The binder, an antibody Fv, covered a surface of 8-oxo-dGTP diphosphatase from Bacteroidota made up of helices near the C-terminus, neighboring strands and adjoining loops. All structures and binding outcomes here were predictions, with no measurements behind them. Numbering ran sequentially along each chain, rather than by an antibody scheme.

Target sequence: MTEVVCAIILNPESKIFAARRAPGKSFAGYWEFPGGKIEEGEKGADALQRELQEELGLDLEIGPSLHAVNWENKTGVFQLEAFICESDLEGMVLQDHDEWGWFEIEDLLEIEMMIADLALLPYLDKYLSQQ

Starting heavy and light chains: VH: DVQLQESGPSLVKPSQTLSLTCSVTGDSITGKAWSWIRKFPGNRLEYMGYVRNEETTYYNPSLKSRISITRDTSKNQYYLDLNSVTTEDTATYYCANYGLGYWGQGTLVTVSA VL: DIVLTQSPATLSVTPGNSVSLSCRASQSIEMSLHWYQQKSHESPRLLIKFVYFRESGIPSRFSGSGSGTDFTLSINSVETEDFGMYFCQQGATENWTFGGGTKLEIK

Structure prediction before any mutation:
């Protein structure tokens, strides 16, 4: 099983950050929550911190784990664990994405998101309604 | 509003290639993924696959050796080719966007000698 | 492949009454379950994504619930335009699959 982590970054208005994968990457043009694979010997929160620095140039405090979804494709079984983060994105420099935005859940359901990321939305919806 | 319309032959002989066109209006097909779905007699639906661009496609494993989905952005169209058809490929064929929120009207294709 | 089993195959109802349609998955799909309506001579129409998010324009009498392997589409106070086929679809894997459908017909 390949372990992947991502950040659900919320701004003070509780809008949700998503970014579009740049040309030259697999699934270019799909929107996603930023993150990546956990490397050998790495804790999930540390992997996410590294990925956020690499992809966004940000050093964010990693908040609580929201949920972990599993999916399977022809290359294997994957787990995506999402962590809540808060930021206004000051100082962000995109490295691997060519577009980004602040969204409501309704907006995310209307754009072409990665499948595993979409599967997190019911759990995020519950989280936001309880805050 | 996005509209999709299937076109192509209604009758195909066994062993031939079934070729269909989906014409998209109201939006550009560039930068988005586009699907083919079919409905067999008896109300069984099968997701066939999608195309996003020449390097990013998905094909249902049950069809992988026979199916090709391609596009022509200058015509704002995408295409289904299904090779070596049999009578079991008789179905209503639909084009749709990736999220399956917009569907064409469907075209019945009969495979018969 | 993930198999979706819909029941009942046919459901007869008098307009004004409420109904529930079942979809069961052969393995957990968490919340990646979507519902479609198809009336005679029409294309499928997406009703609900991810268990309970209604598509724009879908009346509030349609609602969804469930998680994991057991899912329900509920229609409160069925109207005459609601008769037709209903399909569930899973998007948890790259190989999307549909259920066999439930026919909703007038009693």
């Amino acid at each position: 099983m390949t372990e992947v982590v991502c950040a659900i970054i919320l701004n003070p208005e509780s809008k949700i950050f998503a970014a579009r994968r740049a040309p030259g990457k697999s699934f270019a043009g799909y929107w996603e929550f930023p993150g990546g694979k956990i490397e050998e010997g790495e804790k999930g929160a540390d992997a996410l911190q590294r990925e956020l620095q690499e992809e966004l140039g940000l050093d964010l405090e990693i908040g609580p784990s929201l949920h972990a979804v599993n999916w399977e494709n022809k290359t294997g079984v994957f787990q995506l664990e999402a962590f809540i983060c808060e930021s206004d994105l000051e100082g962000m420099v995109l490295q691997d994405h060519d577009e980004w935005g602040w969204f409501e859940i309704e907006d995310l359901l209307e754009i072409e998101m990665m499948i595993a990321d979409l599967a997190l939305l019911p759990y995020l919806d519950k989280y936001l309604s309880q805050q | 509003d996005v509209q999709l319309q299937e076109s192509g032959p209604s009758l195909v002989k066994p062993s031939q290639t079934l070729s269909l066109t989906c014409s998209v209006t109201g939006d550009s097909i560039t930068g988005k993924a586009w699907s083919w779905i079919r409905k067999f007699p008896g109300n069984r639906l099968e997701y066939m696959g999608y195309v996003r661009n020449e390097e990013t496609t998905y094909y249902n494993p049950s069809l992988k050796s026979r199916i090709s989905i391609t596009r022509d952005t200058s015509k704002n169209q995408y295409y289904l080719d299904l090779n070596s058809v049999t009578t079991e490929d008789t179905a209503t064929y639909y084009c749709a966007n990736y999220g399956l929120g917009y569907w064409g009207q469907g075209t019945l294709v009969t495979v018969s000698a | 492949d993930i198999v979706l089993t819909q029941s009942p195959a046919t459901l007869s109802v008098t307009p004004g009454n409420s109904v529930s349609l079942s979809c069961r998955a052969s393995q957990s799909i968490e919340m990646s379950l979507h519902w479609y309506q198809q009336k005679s001579h029409e294309s499928p129409r997406l009703l609900i994504k991810f268990v309970y998010f209604r598509e724009s324009g879908i009346p509030s009498r349609f609602s969804g619930s469930g998680s994991g392997t057991d899912f329900t589409l509920s229609i409160n106070s069925v109207e005459t335009e609601d008769f037709g086929m209903y399909f569930c679809q899973q998007g948890a894997t790259e190989n999307w699959t549909f259920g066999g459908g439930t026919k909703l017909e007038i009693k």

The first candidate combined K to E at heavy position 32 with K to L at light position 49. Its predicted verdict was a greatly impaired binder. Heavy K32, in CDR-H1, had grazed target E112, while light K49, in the framework, had hydrogen-bonded to the backbone of target L109. The variant could not be placed reliably on the target. Charge repulsion or the missing hydrogen bond might have been responsible, but neither replacement was tested alone.

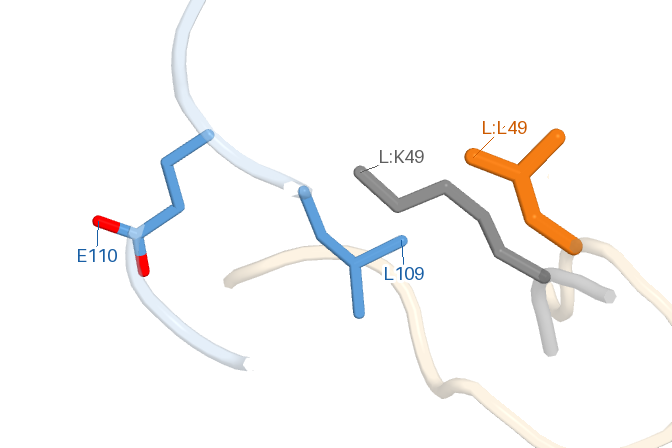
K to L at light position 49 near target L109 and E110, with the old side chain gray, the new one orange and target residues blue. Throughout, dashed lines are the polar contacts of just the one model drawn; the text goes by what most predictions agree on, which may be fewer bonds.

Per the model, A to K at light position 92 probably left recognition of the target intact. The CDR-L3 alanine had only brushed target W71 and E72, whereas lysine hydrogen-bonded to the backbone of target N70. Contacts lost elsewhere may have offset that bond, and alanine stayed.

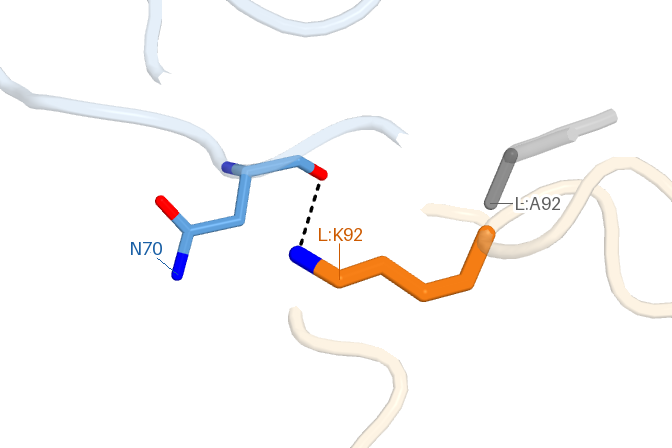
A to K at light position 92, with target N70.

For E to P at light position 30, the computed outcome against the best design so far was a large loss. This CDR-L1 glutamate had hydrogen-bonded to target H67 and Y123, and no dependable binding arrangement emerged without it. Proline's side chain cannot make those bonds and restricts the backbone, either of which could have mattered.

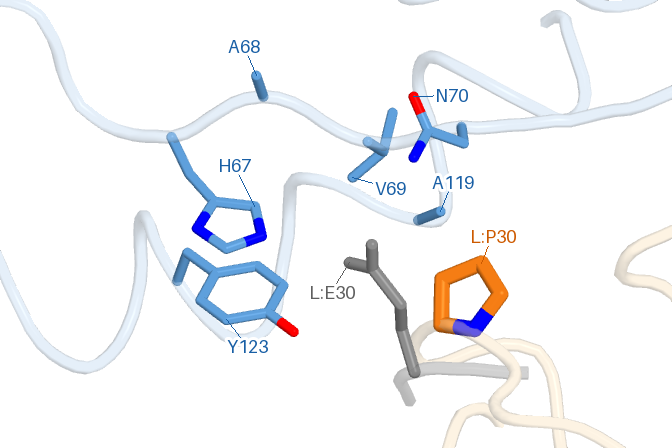
E to P at light position 30, overlaid on the earlier pose, with target H67, A68, V69, N70, A119 and Y123.

Modeling suggested that, with R to I at heavy position 52, the binder gained affinity. The CDR-H2 arginine had formed a salt bridge with target E112, hydrogen-bonded to the A28 and G29 backbone, and rested against G29 and Y30. Isoleucine instead lay against target F27, as heavy Y98 now did too. Nonpolar packing may have outweighed the polar bonds, though the contacts alone did not settle this. The candidate became the best design so far.

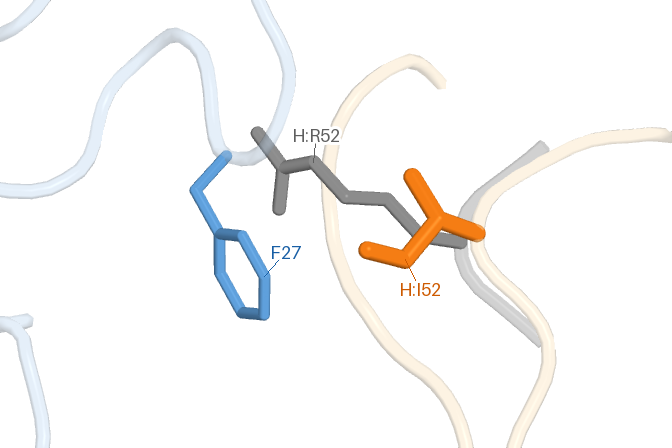
R to I at heavy position 52, with target F27 and the old binder overlaid on the new pose.

The next replacement was F to I at light position 53, and the predicted grip loosened sharply. In CDR-L2, phenylalanine had spanned target I105, L109, L121, P122 and D125, but isoleucine reached only L109. This largely nonpolar helical patch seemed to need a broad side chain, and phenylalanine was kept.

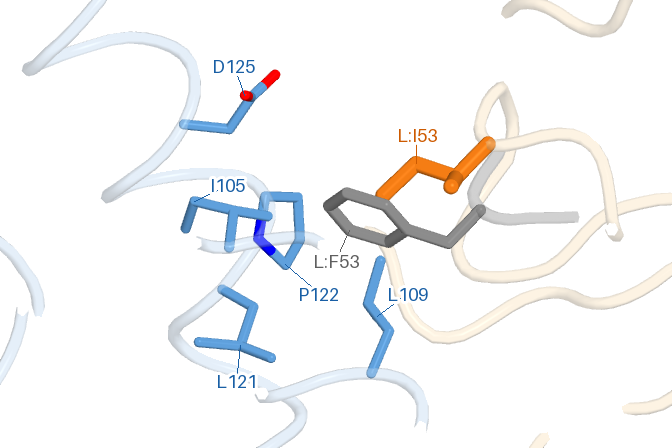
F to I at light position 53, with target I105, L109, L121, P122 and D125.

K to H at heavy position 32 was expected to leave the binder about as able to bind. By this stage lysine touched target Y30 and formed a salt bridge with E112. Histidine met E112 through packing and a hydrogen bond, apparently an adequate substitute, but it was not adopted.

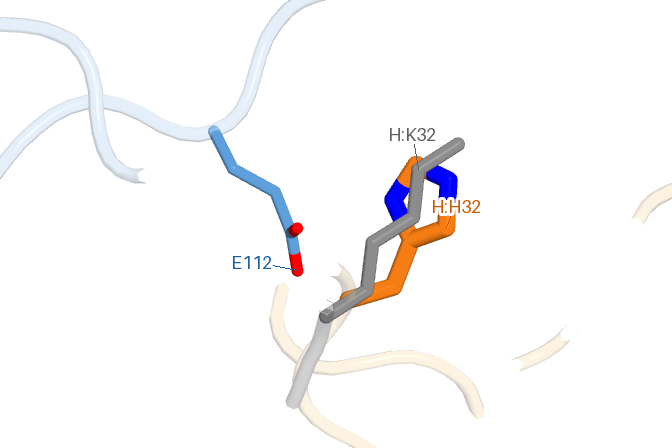
K to H at heavy position 32, with target E112 and the old binder overlaid on the new pose.

For the candidate with G to N at heavy position 31, the computed verdict was an equivalent binder. The CDR-H1 glycine had skimmed target A28 and Y30, and asparagine settled against A28. That small contact seemed to add little, so glycine remained.

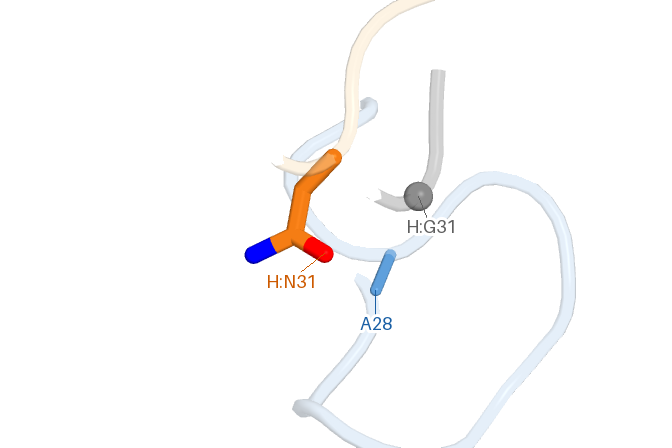
G to N at heavy position 31, with target A28.

Two light replacements, E to D at position 30 and W to F at position 96, probably enhanced recognition, according to the model. The shorter acid kept the hydrogen bonds to target H67 and Y123 and added packing against Y123. The smaller CDR-L3 ring still touched target I115. Light A92 gained a backbone-to-backbone hydrogen bond with target E72, and light T93 leaned on the same residue, suggesting a closer fit along that strand. Neither replacement could be credited alone, and both were carried forward.

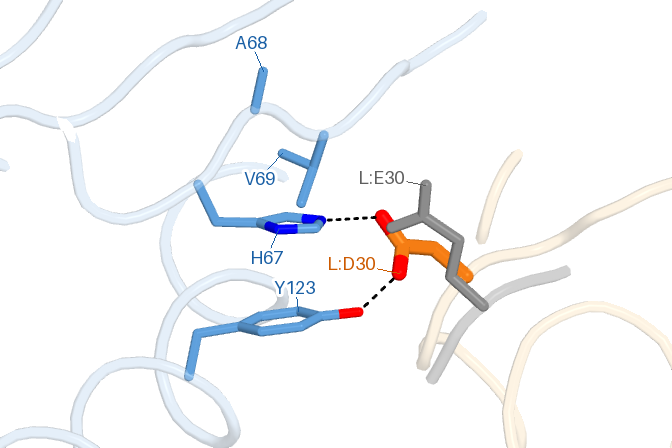
E to D at light position 30, with target H67, A68, V69 and Y123.

With M to A at light position 31, the predicted outcome was a wash. Alanine preserved this CDR-L1 position's packing on target P122 and Y123 and added a backbone hydrogen bond to Y123. Neighboring light D30 traded its bonds to target H67 and Y123 for one to the N70 backbone. The long methionine appeared dispensable, though it stayed.

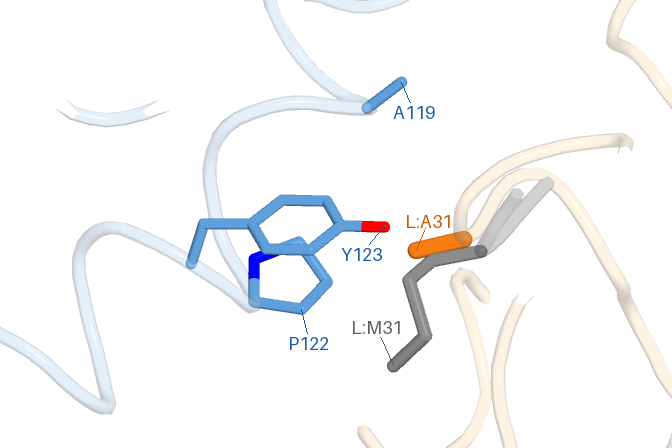
M to A at light position 31, with target A119, P122 and Y123.

Upon A to L at light position 92, the binder lost affinity in the model. Alanine's backbone bond to target E72 disappeared, and leucine made only glancing contact with N70, W71 and E72. Its branched bulk may have disturbed this pairing, which had not yet formed when lysine was tolerated here. Alanine was retained.

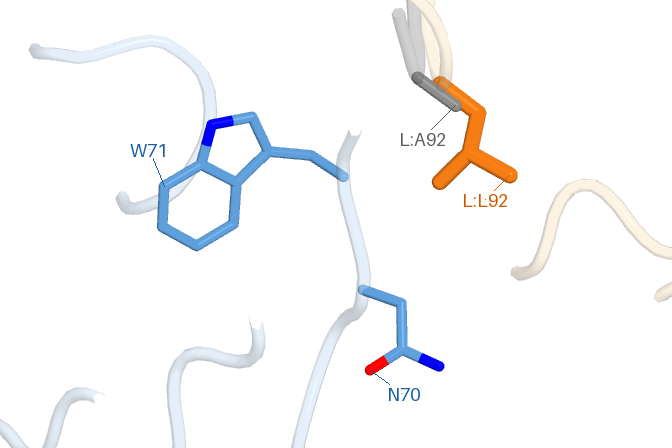
A to L at light position 92, with target N70 and W71.

Another candidate carried Y to N at heavy position 98 and Y to I at light position 52. Its computed grip stayed about as it was. The heavy replacement, in CDR-H3, gave up packing on target F27 and I115. The light one, in CDR-L2, lost hydrogen bonds to the target P122 backbone and D125 but touched both residues. Light D30 again switched partners, and light K49 gained a salt bridge with target E110, possibly compensating. Both tyrosines stayed.

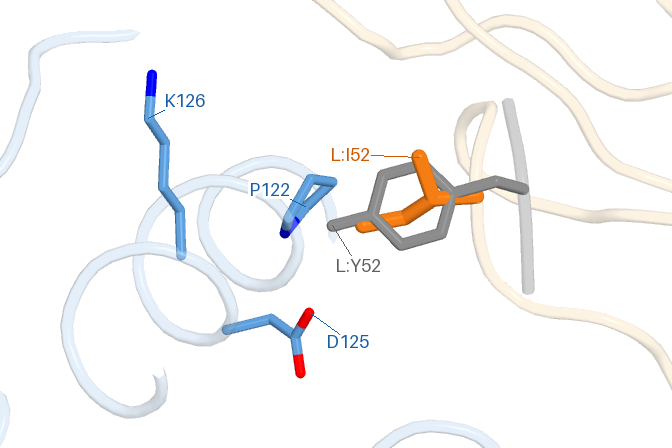
Y to I at light position 52, with target P122, D125 and K126.

S to G at position 32 and E to R at position 94, both light, were predicted to leave the binder far less able to bind. The CDR-L1 serine had scarcely reached target A119, and glycine made no lasting contact. The CDR-L3 glutamate had packed on target W71 and N73 and hydrogen-bonded to the E72 and K74 backbone. Arginine merely touched N73 and the positively charged K74, and light A92 lost its backbone bond too. Disrupted strand pairing was a plausible cause, although glycine could have contributed. Neither replacement was kept.

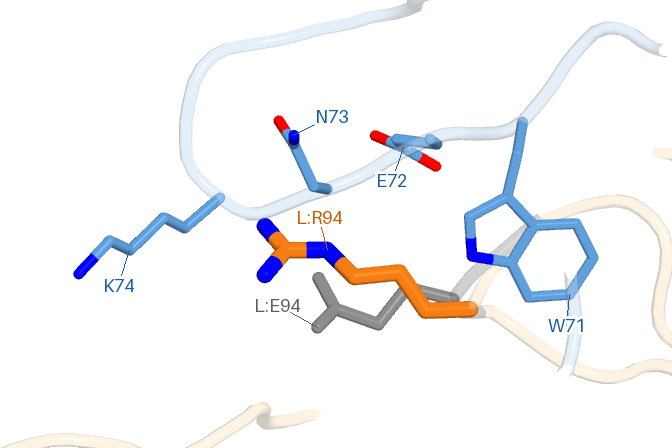
E to R at light position 94, with target W71, E72, N73 and K74.

F to N at light position 96 drew the modeled verdict of an equivalent binder. Phenylalanine had rested on target I115, while asparagine found no steady partner. That contact therefore seemed to contribute little, but phenylalanine remained.

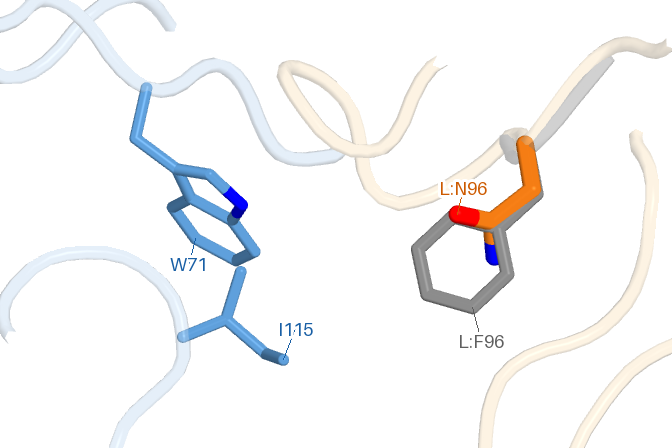
F to N at light position 96, with target W71 and I115.

Per the model, I to H at heavy position 52 probably enhanced recognition. Isoleucine had touched only target F27. Histidine packed on F27, A28 and Y30 and hydrogen-bonded to the A28 backbone. Heavy T56 also reached target F27, heavy Y98 reached Y30, and the light G91 backbone bonded to W71. A compact polar ring seemed to combine isoleucine's packing with a backbone bond like arginine's, and it was kept.

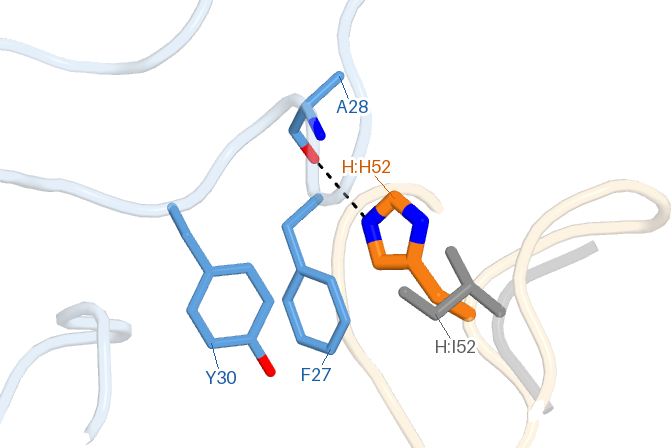
I to H at heavy position 52, with target F27, A28 and Y30.

That candidate was the best overall, predicted to bind far better than the start. It carried R to H at heavy position 52, E to D at light position 30 and W to F at light position 96.

Final heavy and light chains: VH: DVQLQESGPSLVKPSQTLSLTCSVTGDSITGKAWSWIRKFPGNRLEYMGYVHNEETTYYNPSLKSRISITRDTSKNQYYLDLNSVTTEDTATYYCANYGLGYWGQGTLVTVSA VL: DIVLTQSPATLSVTPGNSVSLSCRASQSIDMSLHWYQQKSHESPRLLIKFVYFRESGIPSRFSGSGSGTDFTLSINSVETEDFGMYFCQQGATENFTFGGGTKLEIK

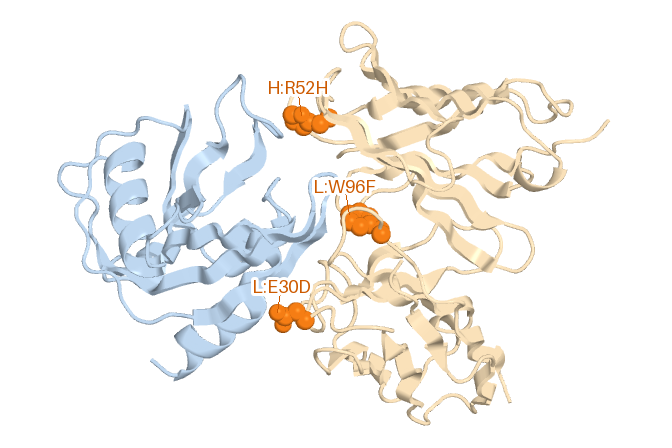
The whole final complex, with the target pale blue, the binder pale orange and side chains differing from the start as orange spheres.

The predictions favored a broad aromatic side chain at light position 53 for the target's helical patch, and a ring able to both pack and hydrogen-bond at heavy position 52, against target F27, A28 and Y30. They also favored an acid at light position 30 near target H67 and Y123, a hydrogen-bond donor at heavy position 32 facing target E112, and light A92 and E94 pairing with the backbone at target E72. Position 31 in both chains and light position 96 tolerated the changes tried. The replacements to avoid were proline at light position 30, isoleucine at light 53 and leucine at light 92, along with two pairs: heavy E32 with light L49, and light G32 with light R94.